A phenylalanine lies in the middle of a patch of β-strands on YigI, a medium/long-chain acyl-CoA thioesterase from Burkholderiaceae. Beside its ring are a leucine and a valine, with two arginines and several polar side chains nearby. This patch is the target of a 91-residue minibinder that lays two helices across it.

Target sequence: MQTHVTAVAHVEQDDDDQIPEGFQLMPMFGPFHELVGAIWYRKSERGHVVGMRMREKHRNLGQMMHGGMVCMLADTAITWASKYSRQPPVKVLTTNLTVNFLGGAQPGDWVEAHVDVLRSGKRVVFSDCLIWANGLRIAQASAQFQVIGQMDG

Starting binder sequence: GLSPEERAKANLAKIVAAMVLSIDDIAAQGDLEDLAKIVRMSRRAVASAAAALGDQSHVEAYRRGLEAAARKNRGRPESSSLLEELIREGF

The two are predicted to dock like this:
Amino acid sequence: MQTHVTAVAHVEQDDDDQIPEGFQLMPMFGPFHELVGAIWYRKSERGHVVGMRMREKHRNLGQMMHGGMVCMLADTAITWASKYSRQPPVKVLTTNLTVNFLGGAQPGDWVEAHVDVLRSGKRVVFSDCLIWANGLRIAQASAQFQVIGQMDG
Amino acid sequence: GLSPEERAKANLAKIVAAMVLSIDDIAAQGDLEDLAKIVRMSRRAVASAAAALGDQSHVEAYRRGLEAAARKNRGRPESSSLLEELIREGF
């Protein structure tokens, strides 16, 4: 048994210590997701859950989560769930995203989007989500997607 | 070719047609909770987009599609009645 644990340099990131159990890091989708930081996901019996830790860089001019960041989380969550709504997964193109802002989150809050894929149709996917922080609904979003066929090449 | 505005209107028309086909299928399957949610969600989207384009023909096409779906599904009275209720709600 080791009497001393090897120290690991940690540069002011403690997200791993505060991430709720069951969440996995969502794969990177590109430079935009790198810019906004880590986004996490898990499945539940009712569908996909996507979460993030609200940080200072996500705030508006006050102390609340920027509405644009709420929209980004909603879009990411619903797109992820819609893409994987059937097997094999489909390519989708967002044709509408509507967000109702009901409350706020502050730096340090864990924010979760719970997605309900209402219908994964041949041409259109319809999905909805509720976004929660601290046990309160902070937003509701709905989206519609055009299904883009698999490439053939 | 098409101007950017004409292209936008054509794109919205395709989206509306796809929505109506999906709504018809949901009504035929009797999924009443999904039907209500999807109709309310999609009519809001169509109304907003049509208003932005200054062209109400898309709203009219959507409404006619719902009316046709209600007629087609009279063999499922709960679906047909729900569609008629949603049409009366308007936009």

At the start, binder helix 1 meets target Thr95, Arg119, Arg123 and the central Phe126, while helix 2 covers target Asn96, Leu118, Phe126, Ser142 and Gln144. All structures and outcomes here are computed predictions, and real binding may differ. Each trial mutates the best design so far, called the template, and is compared with it.

## Trial 1: Ser22His

Binder Ser22, on helix 1, rests against target Phe126 and is replaced by histidine. The calculation disfavors the mutation. The variant has no reliable placement on the target, so it is only an inference that a rigid ring fits this spot poorly.

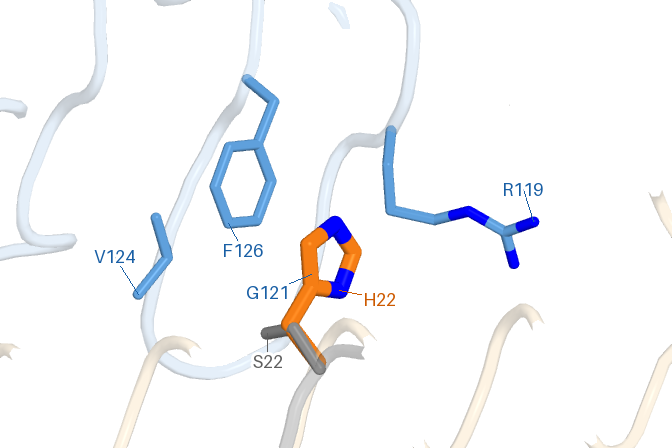
Ser22His is overlaid on the template's pose, with the old side chain gray, the new one orange, and target Arg119, Gly121, Val124 and Phe126 blue. Here and below, any dashes link polar atoms that lie close in one sampled model; only those that persist from model to model count as bonds in the text.

## Trial 2: Ser22Ile and Ile38Leu

Ser22Ile is paired with Ile38Leu on helix 2. Both original residues touch target Phe126, and Ile38 also meets Leu118. The pair is disfavored, and its position on the target is uncertain. Altered branching may spoil the fit around the ring, though neither mutation can be blamed alone.

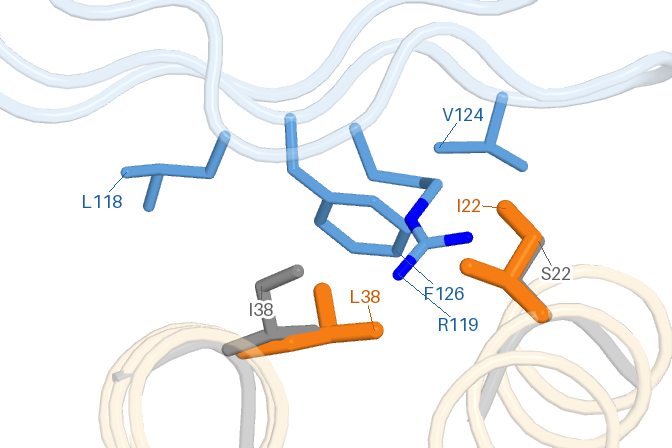
Ser22Ile and Ile38Leu are overlaid on the template's pose near target Leu118, Arg119, Val124 and Phe126.

## Trial 3: Lys37Gly and Ala45Leu

On binder helix 2, Lys37 lies against target Leu118 and Ala45 against target Asn96. Changing them to glycine and leucine, respectively, is disfavored by the calculation. No dependable complex emerges. Glycine may loosen the helix while giving up a contact, or leucine may crowd Asn96.

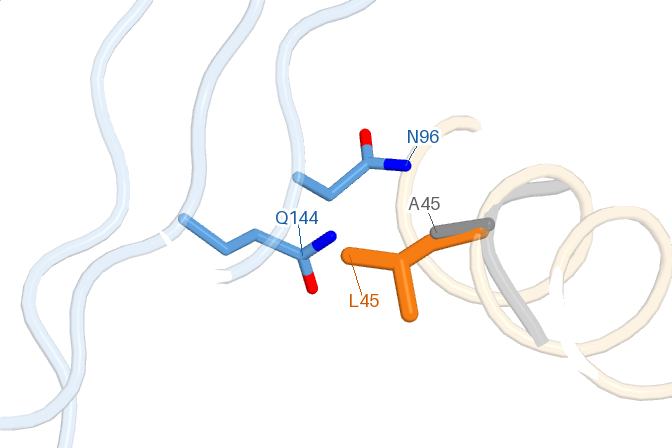
Ala45Leu is overlaid on the template's pose beside target Asn96 and Gln144.

## Trial 4: Asp34Tyr and Ser42Asn

These mutations alter two marginal contacts of helix 2, where Asp34 grazes target Leu118 and Arg119, and Ser42 just reaches Phe126 and Gln144. The calculation disfavors the combination. Both replacements add bulk, but without a trustworthy arrangement of the chains, the cause remains open.

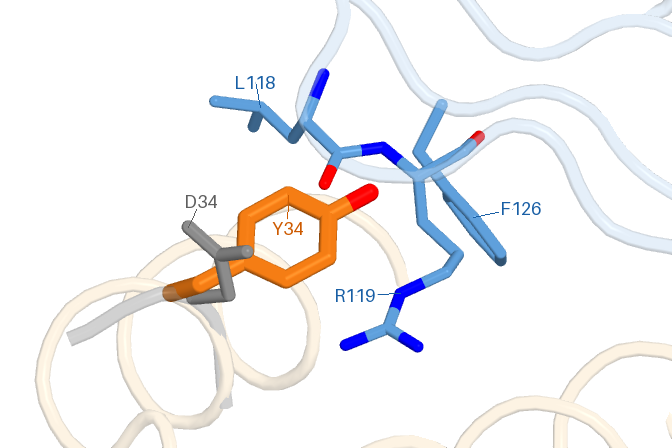
Asp34Tyr is overlaid on the template's pose near target Leu118, Arg119 and Phe126.

## Trial 5: Asp34Leu

Binder Asp34, in glancing contact with target Leu118 and Arg119, now becomes leucine. The mutation is favored and enters the template.

Leu34 packs against target Leu118. Elsewhere, binder Ala18 gains contact with target Val124, binder Met19 reaches Gln144, and binder Lys37 forms a salt bridge with Asp128. Leucine resembles aspartate in shape but is nonpolar, so it probably covers Leu118 without the cost of stripping water from a charge.

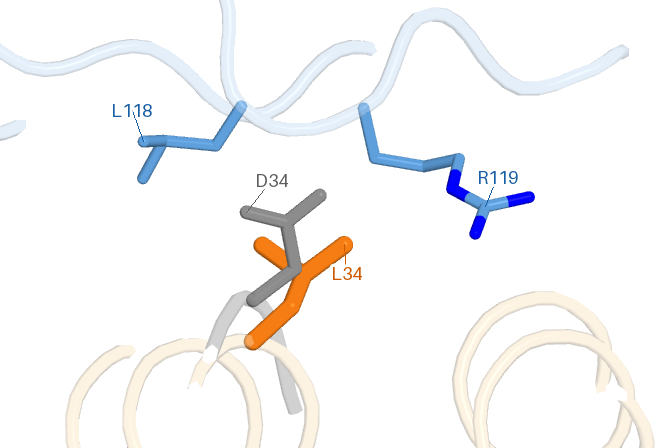
Asp34Leu is shown with target Leu118 and Arg119.

## Trial 6: Leu34Lys

Lysine replaces the binder's new Leu34, which sits against target Leu118. This is strongly disfavored, and the binder can no longer be placed with confidence. A likely reason is that a compact nonpolar contact gives way to a positive charge near target Arg119.

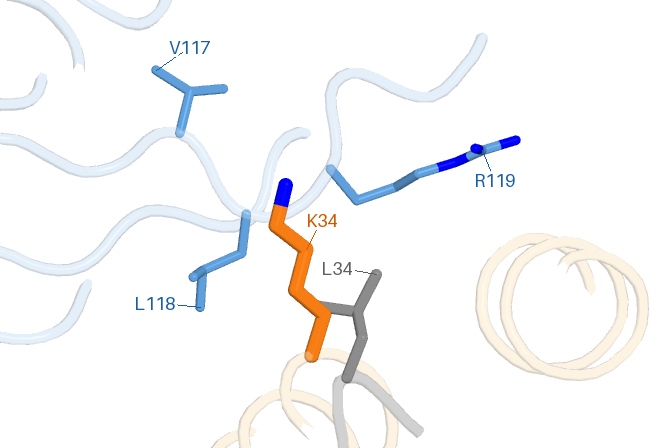
Leu34Lys is shown with target Val117, Leu118 and Arg119.

## Trial 7: Leu34Glu

Leu34Glu puts a negative charge at the same contact with target Leu118. The calculation disfavors it by a wide margin and yields no reliable complex. Although glutamate could in principle pair with Arg119, aspartate, lysine and glutamate all trail leucine, suggesting that nonpolar packing matters more here than charge of either sign.

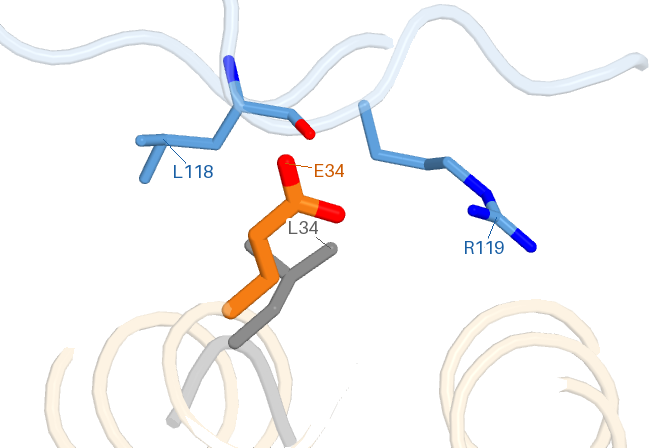
Leu34Glu appears beside target Leu118 and Arg119.

## Trial 8: Ile15Gln and Leu34Gln

Glutamine replaces both binder Ile15, which touches target Thr95 from helix 1, and Leu34, the partner of target Leu118. The double mutation is disfavored.

Gln15 still touches Thr95, while Gln34 hydrogen-bonds to the Leu118 backbone and lies against Arg119. Binder Leu21, Ser22 and Ile38 gain contacts, but Ala18 loses target Val124 and Met19 loses Phe126 and Gln144. The new hydrogen bond may not repay the lost packing, though the two mutations' effects cannot be separated.

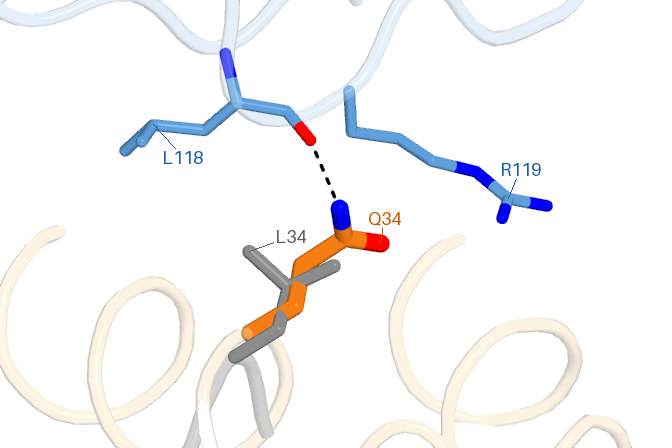
Leu34Gln is drawn with target Leu118 and Arg119.

## Trial 9: Ile15Leu

Binder Ile15, against target Thr95, is exchanged for its isomer leucine. The calculation is essentially indifferent, and the template keeps isoleucine. Leu15 preserves the Thr95 contact, although binder Met19 and Met41 lose target Gln144, and Met41 also loses Ala143. Either nonpolar shape appears acceptable here.

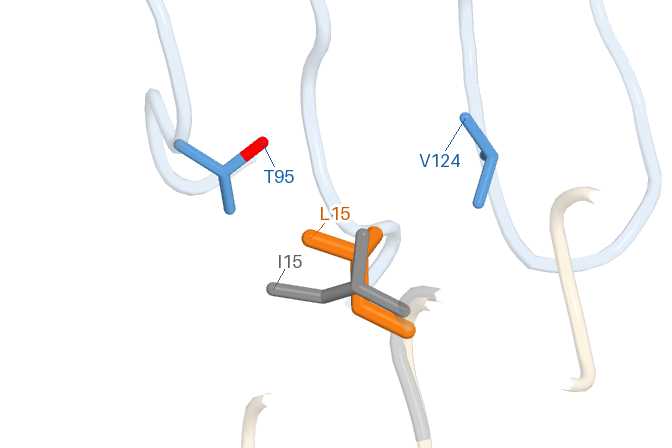
Ile15Leu is shown with target Thr95 and Val124.

## Trial 10: Ile38Ala

Binder Ile38 spans target Leu118 and Phe126, and Ile38Ala trims it to a methyl group. The change is heavily disfavored, leaving the docking uncertain. Alanine is probably too short to fill the space between these hydrophobic side chains.

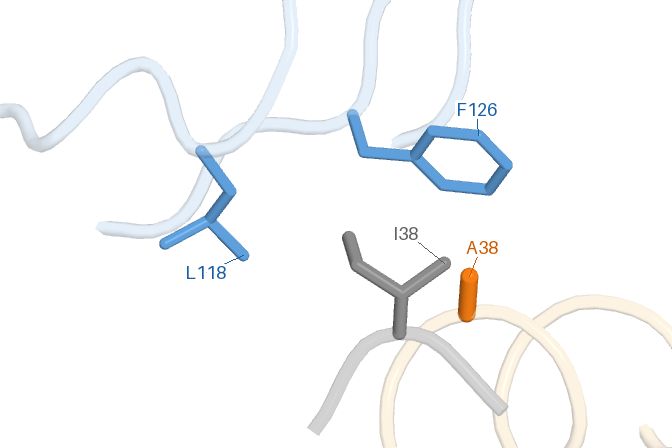
Ile38Ala appears with target Leu118 and Phe126.

## Trial 11: Lys37Asn

Asparagine replaces binder Lys37, which lies along target Leu118 and pairs with Asp128. The calculation strongly disfavors this mutation and settles on no convincing placement. Lysine offers both a hydrocarbon stem and a charged tip, and the short, neutral asparagine presumably substitutes for neither.

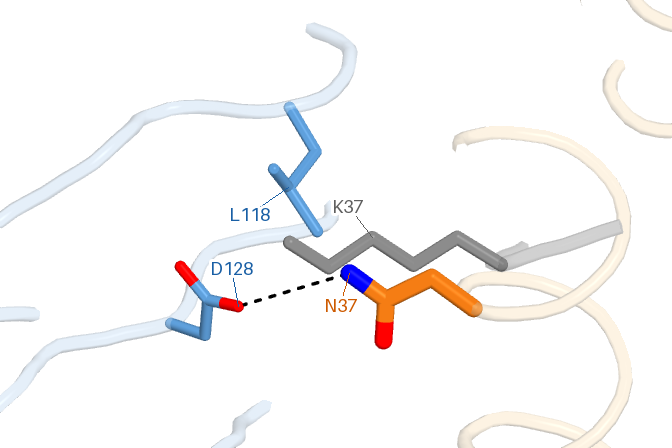
Lys37Asn is shown with target Leu118 and Asp128.

## Trial 12: Gln29Ile

On helix 1, binder Gln29 hydrogen-bonds to target Arg119. Its replacement by isoleucine is sharply disfavored. The new contacts cannot be assigned reliably, but isoleucine cannot accept a side-chain hydrogen bond, so the arginine probably loses a useful partner.

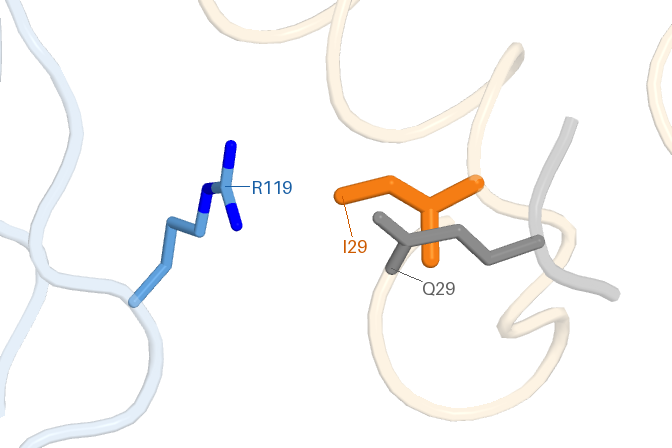
Gln29Ile is drawn beside target Arg119.

## Trial 13: Ile38Leu

Ile38Leu now comes alone, at the binder's contact with target Leu118 and Phe126. It is disfavored by a large margin, with no well-defined complex. Since leucine matches isoleucine in size and is similarly hydrophobic, the position of the branch seems to matter, in contrast to the same exchange at binder position 15.

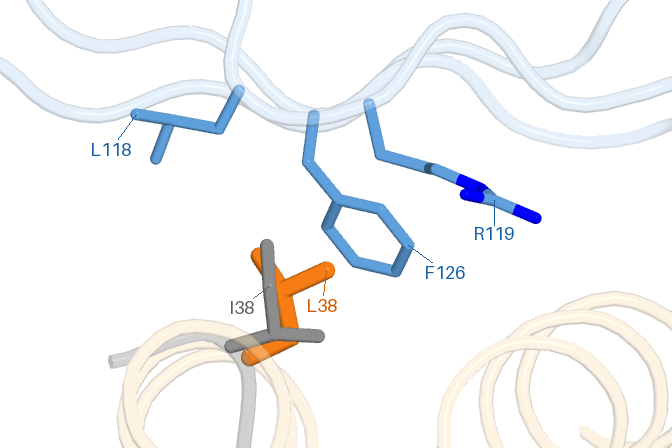
Ile38Leu is shown with target Leu118, Arg119 and Phe126.

## Trial 14: Ser22Glu

In the current template, binder Ser22 only brushes target Gly121, Val124 and Phe126. Its mutation to glutamate is favored by the calculation and is carried forward.

Glu22 packs against all three, forms a salt bridge with target Arg119, and hydrogen-bonds to the backbone of Lys122, Arg123 and Val124. Binder Leu21 gains contact with target Arg123 and binder Asp25 forms a salt bridge to it, while Ala18 loses Arg123 and Val124 and Met19 loses Phe126. Glutamate's flexible stem probably delivers its carboxylate to the backbone NH groups around the target loop, something serine, histidine and isoleucine cannot match.

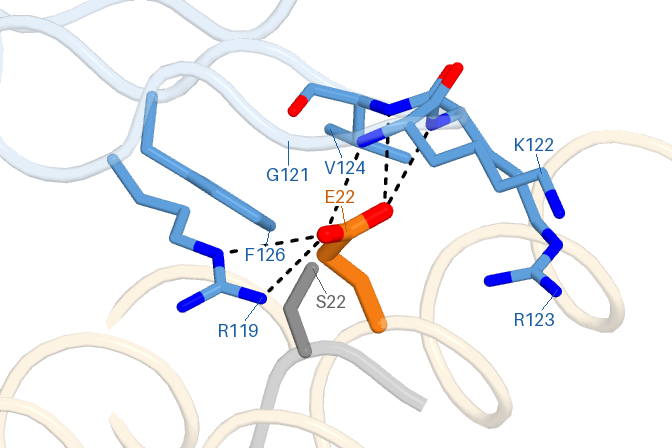
Ser22Glu is shown with target Arg119, Gly121, Lys122, Arg123, Val124 and Phe126.

## Trial 15: Glu22Tyr and Leu34Tyr

Tyrosines replace binder Glu22, with its links to target Arg119 and the loop backbone, and Leu34, which covers target Leu118. The calculation weighs heavily against the pair and gives no secure placement. Loss of the carboxylate and crowding by either ring are plausible causes that this trial cannot distinguish.

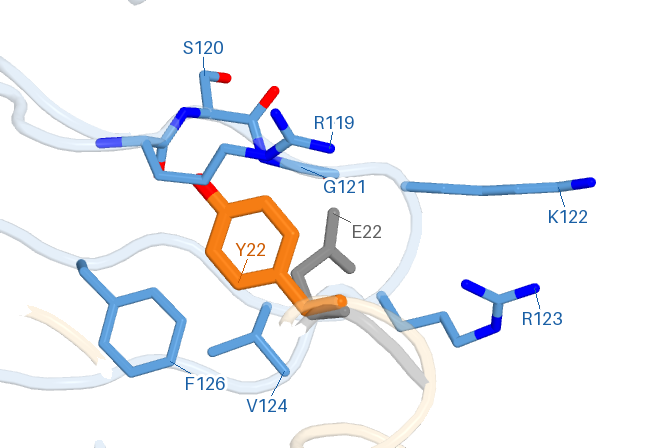
Glu22Tyr is overlaid on the template's pose near target Arg119 through Val124 and Phe126.

## Trial 16: Ala18Asp and Met19Tyr

These mutations change neighbors on binder helix 1, where Ala18 skims target Arg123 and Val124, and Met19 touches Gln144. Together they are favored, and both join the template.

Asp18 lies against target Arg123 and hydrogen-bonds to Gln146. Tyr19 covers target Val124, Phe126 and Gln144, and hydrogen-bonds to the last. Binder Leu34 gains contact with Arg119, while Asp25 loses its salt bridge to Arg123 and Ile38 loses contact with Leu118. Broader packing and new partners for the two glutamines probably explain the gain, but neither mutation can take sole credit.

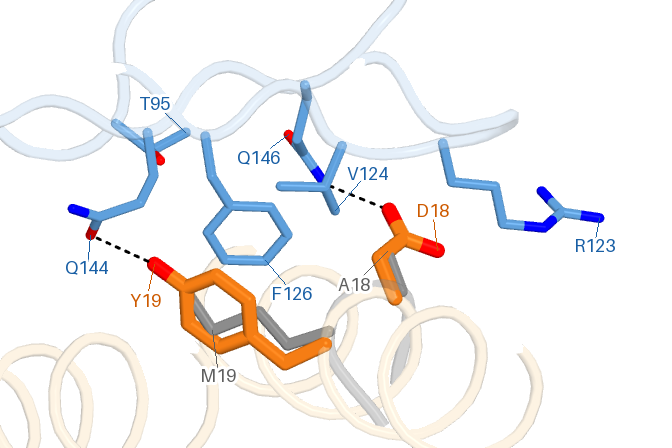
Met19Tyr and Ala18Asp are shown with target Thr95, Arg123, Val124, Phe126, Gln144 and Gln146.

## The resulting design

The best design overall carries Ala18Asp, Met19Tyr, Ser22Glu and Asp34Leu. The calculation strongly favors it over the start and predicts its interface with confidence.

Final binder sequence: GLSPEERAKANLAKIVADYVLEIDDIAAQGDLELLAKIVRMSRRAVASAAAALGDQSHVEAYRRGLEAAARKNRGRPESSSLLEELIREGF

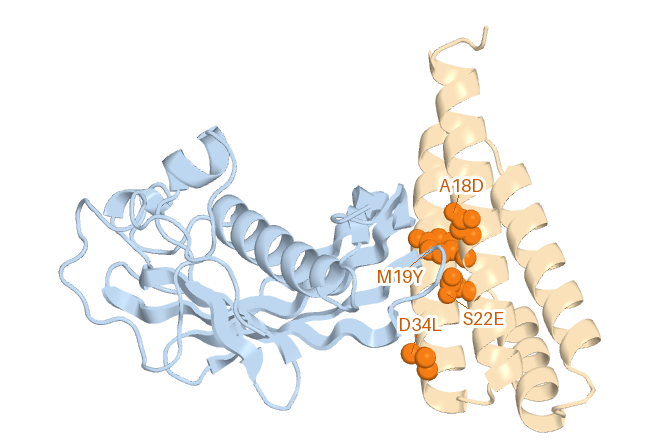
The whole final complex has the target in pale blue and the binder in pale orange, with side chains that differ from the start as orange spheres.

## What the target asks of a binder

The predictions favor closely fitted nonpolar contacts from helix 2 over target Leu118 and Phe126, with leucine at binder position 34 and isoleucine at 38. Lysine at 37 adds packing and reaches target Asp128. Binder Met41 and Ala45 extend this surface, though neither is tested alone.

On helix 1, the favored side chains are more polar. Glutamate at 22 engages the target loop backbone and, along with glutamine at 29, partners target Arg119. Aspartate at 18 and tyrosine at 19 are favored as a pair, facing target Gln146 and Gln144, while position 15 accepts isoleucine or leucine over Thr95.

The predictions argue against a charge at binder position 34, a smaller or differently branched residue at 38, a short neutral one at 37, and a nonpolar one at 29. Rings at 22 also appear unsuitable. Overall, they favor hydrocarbon of the proper shape over the target's nonpolar patch, and polar groups that reach specific partners around it.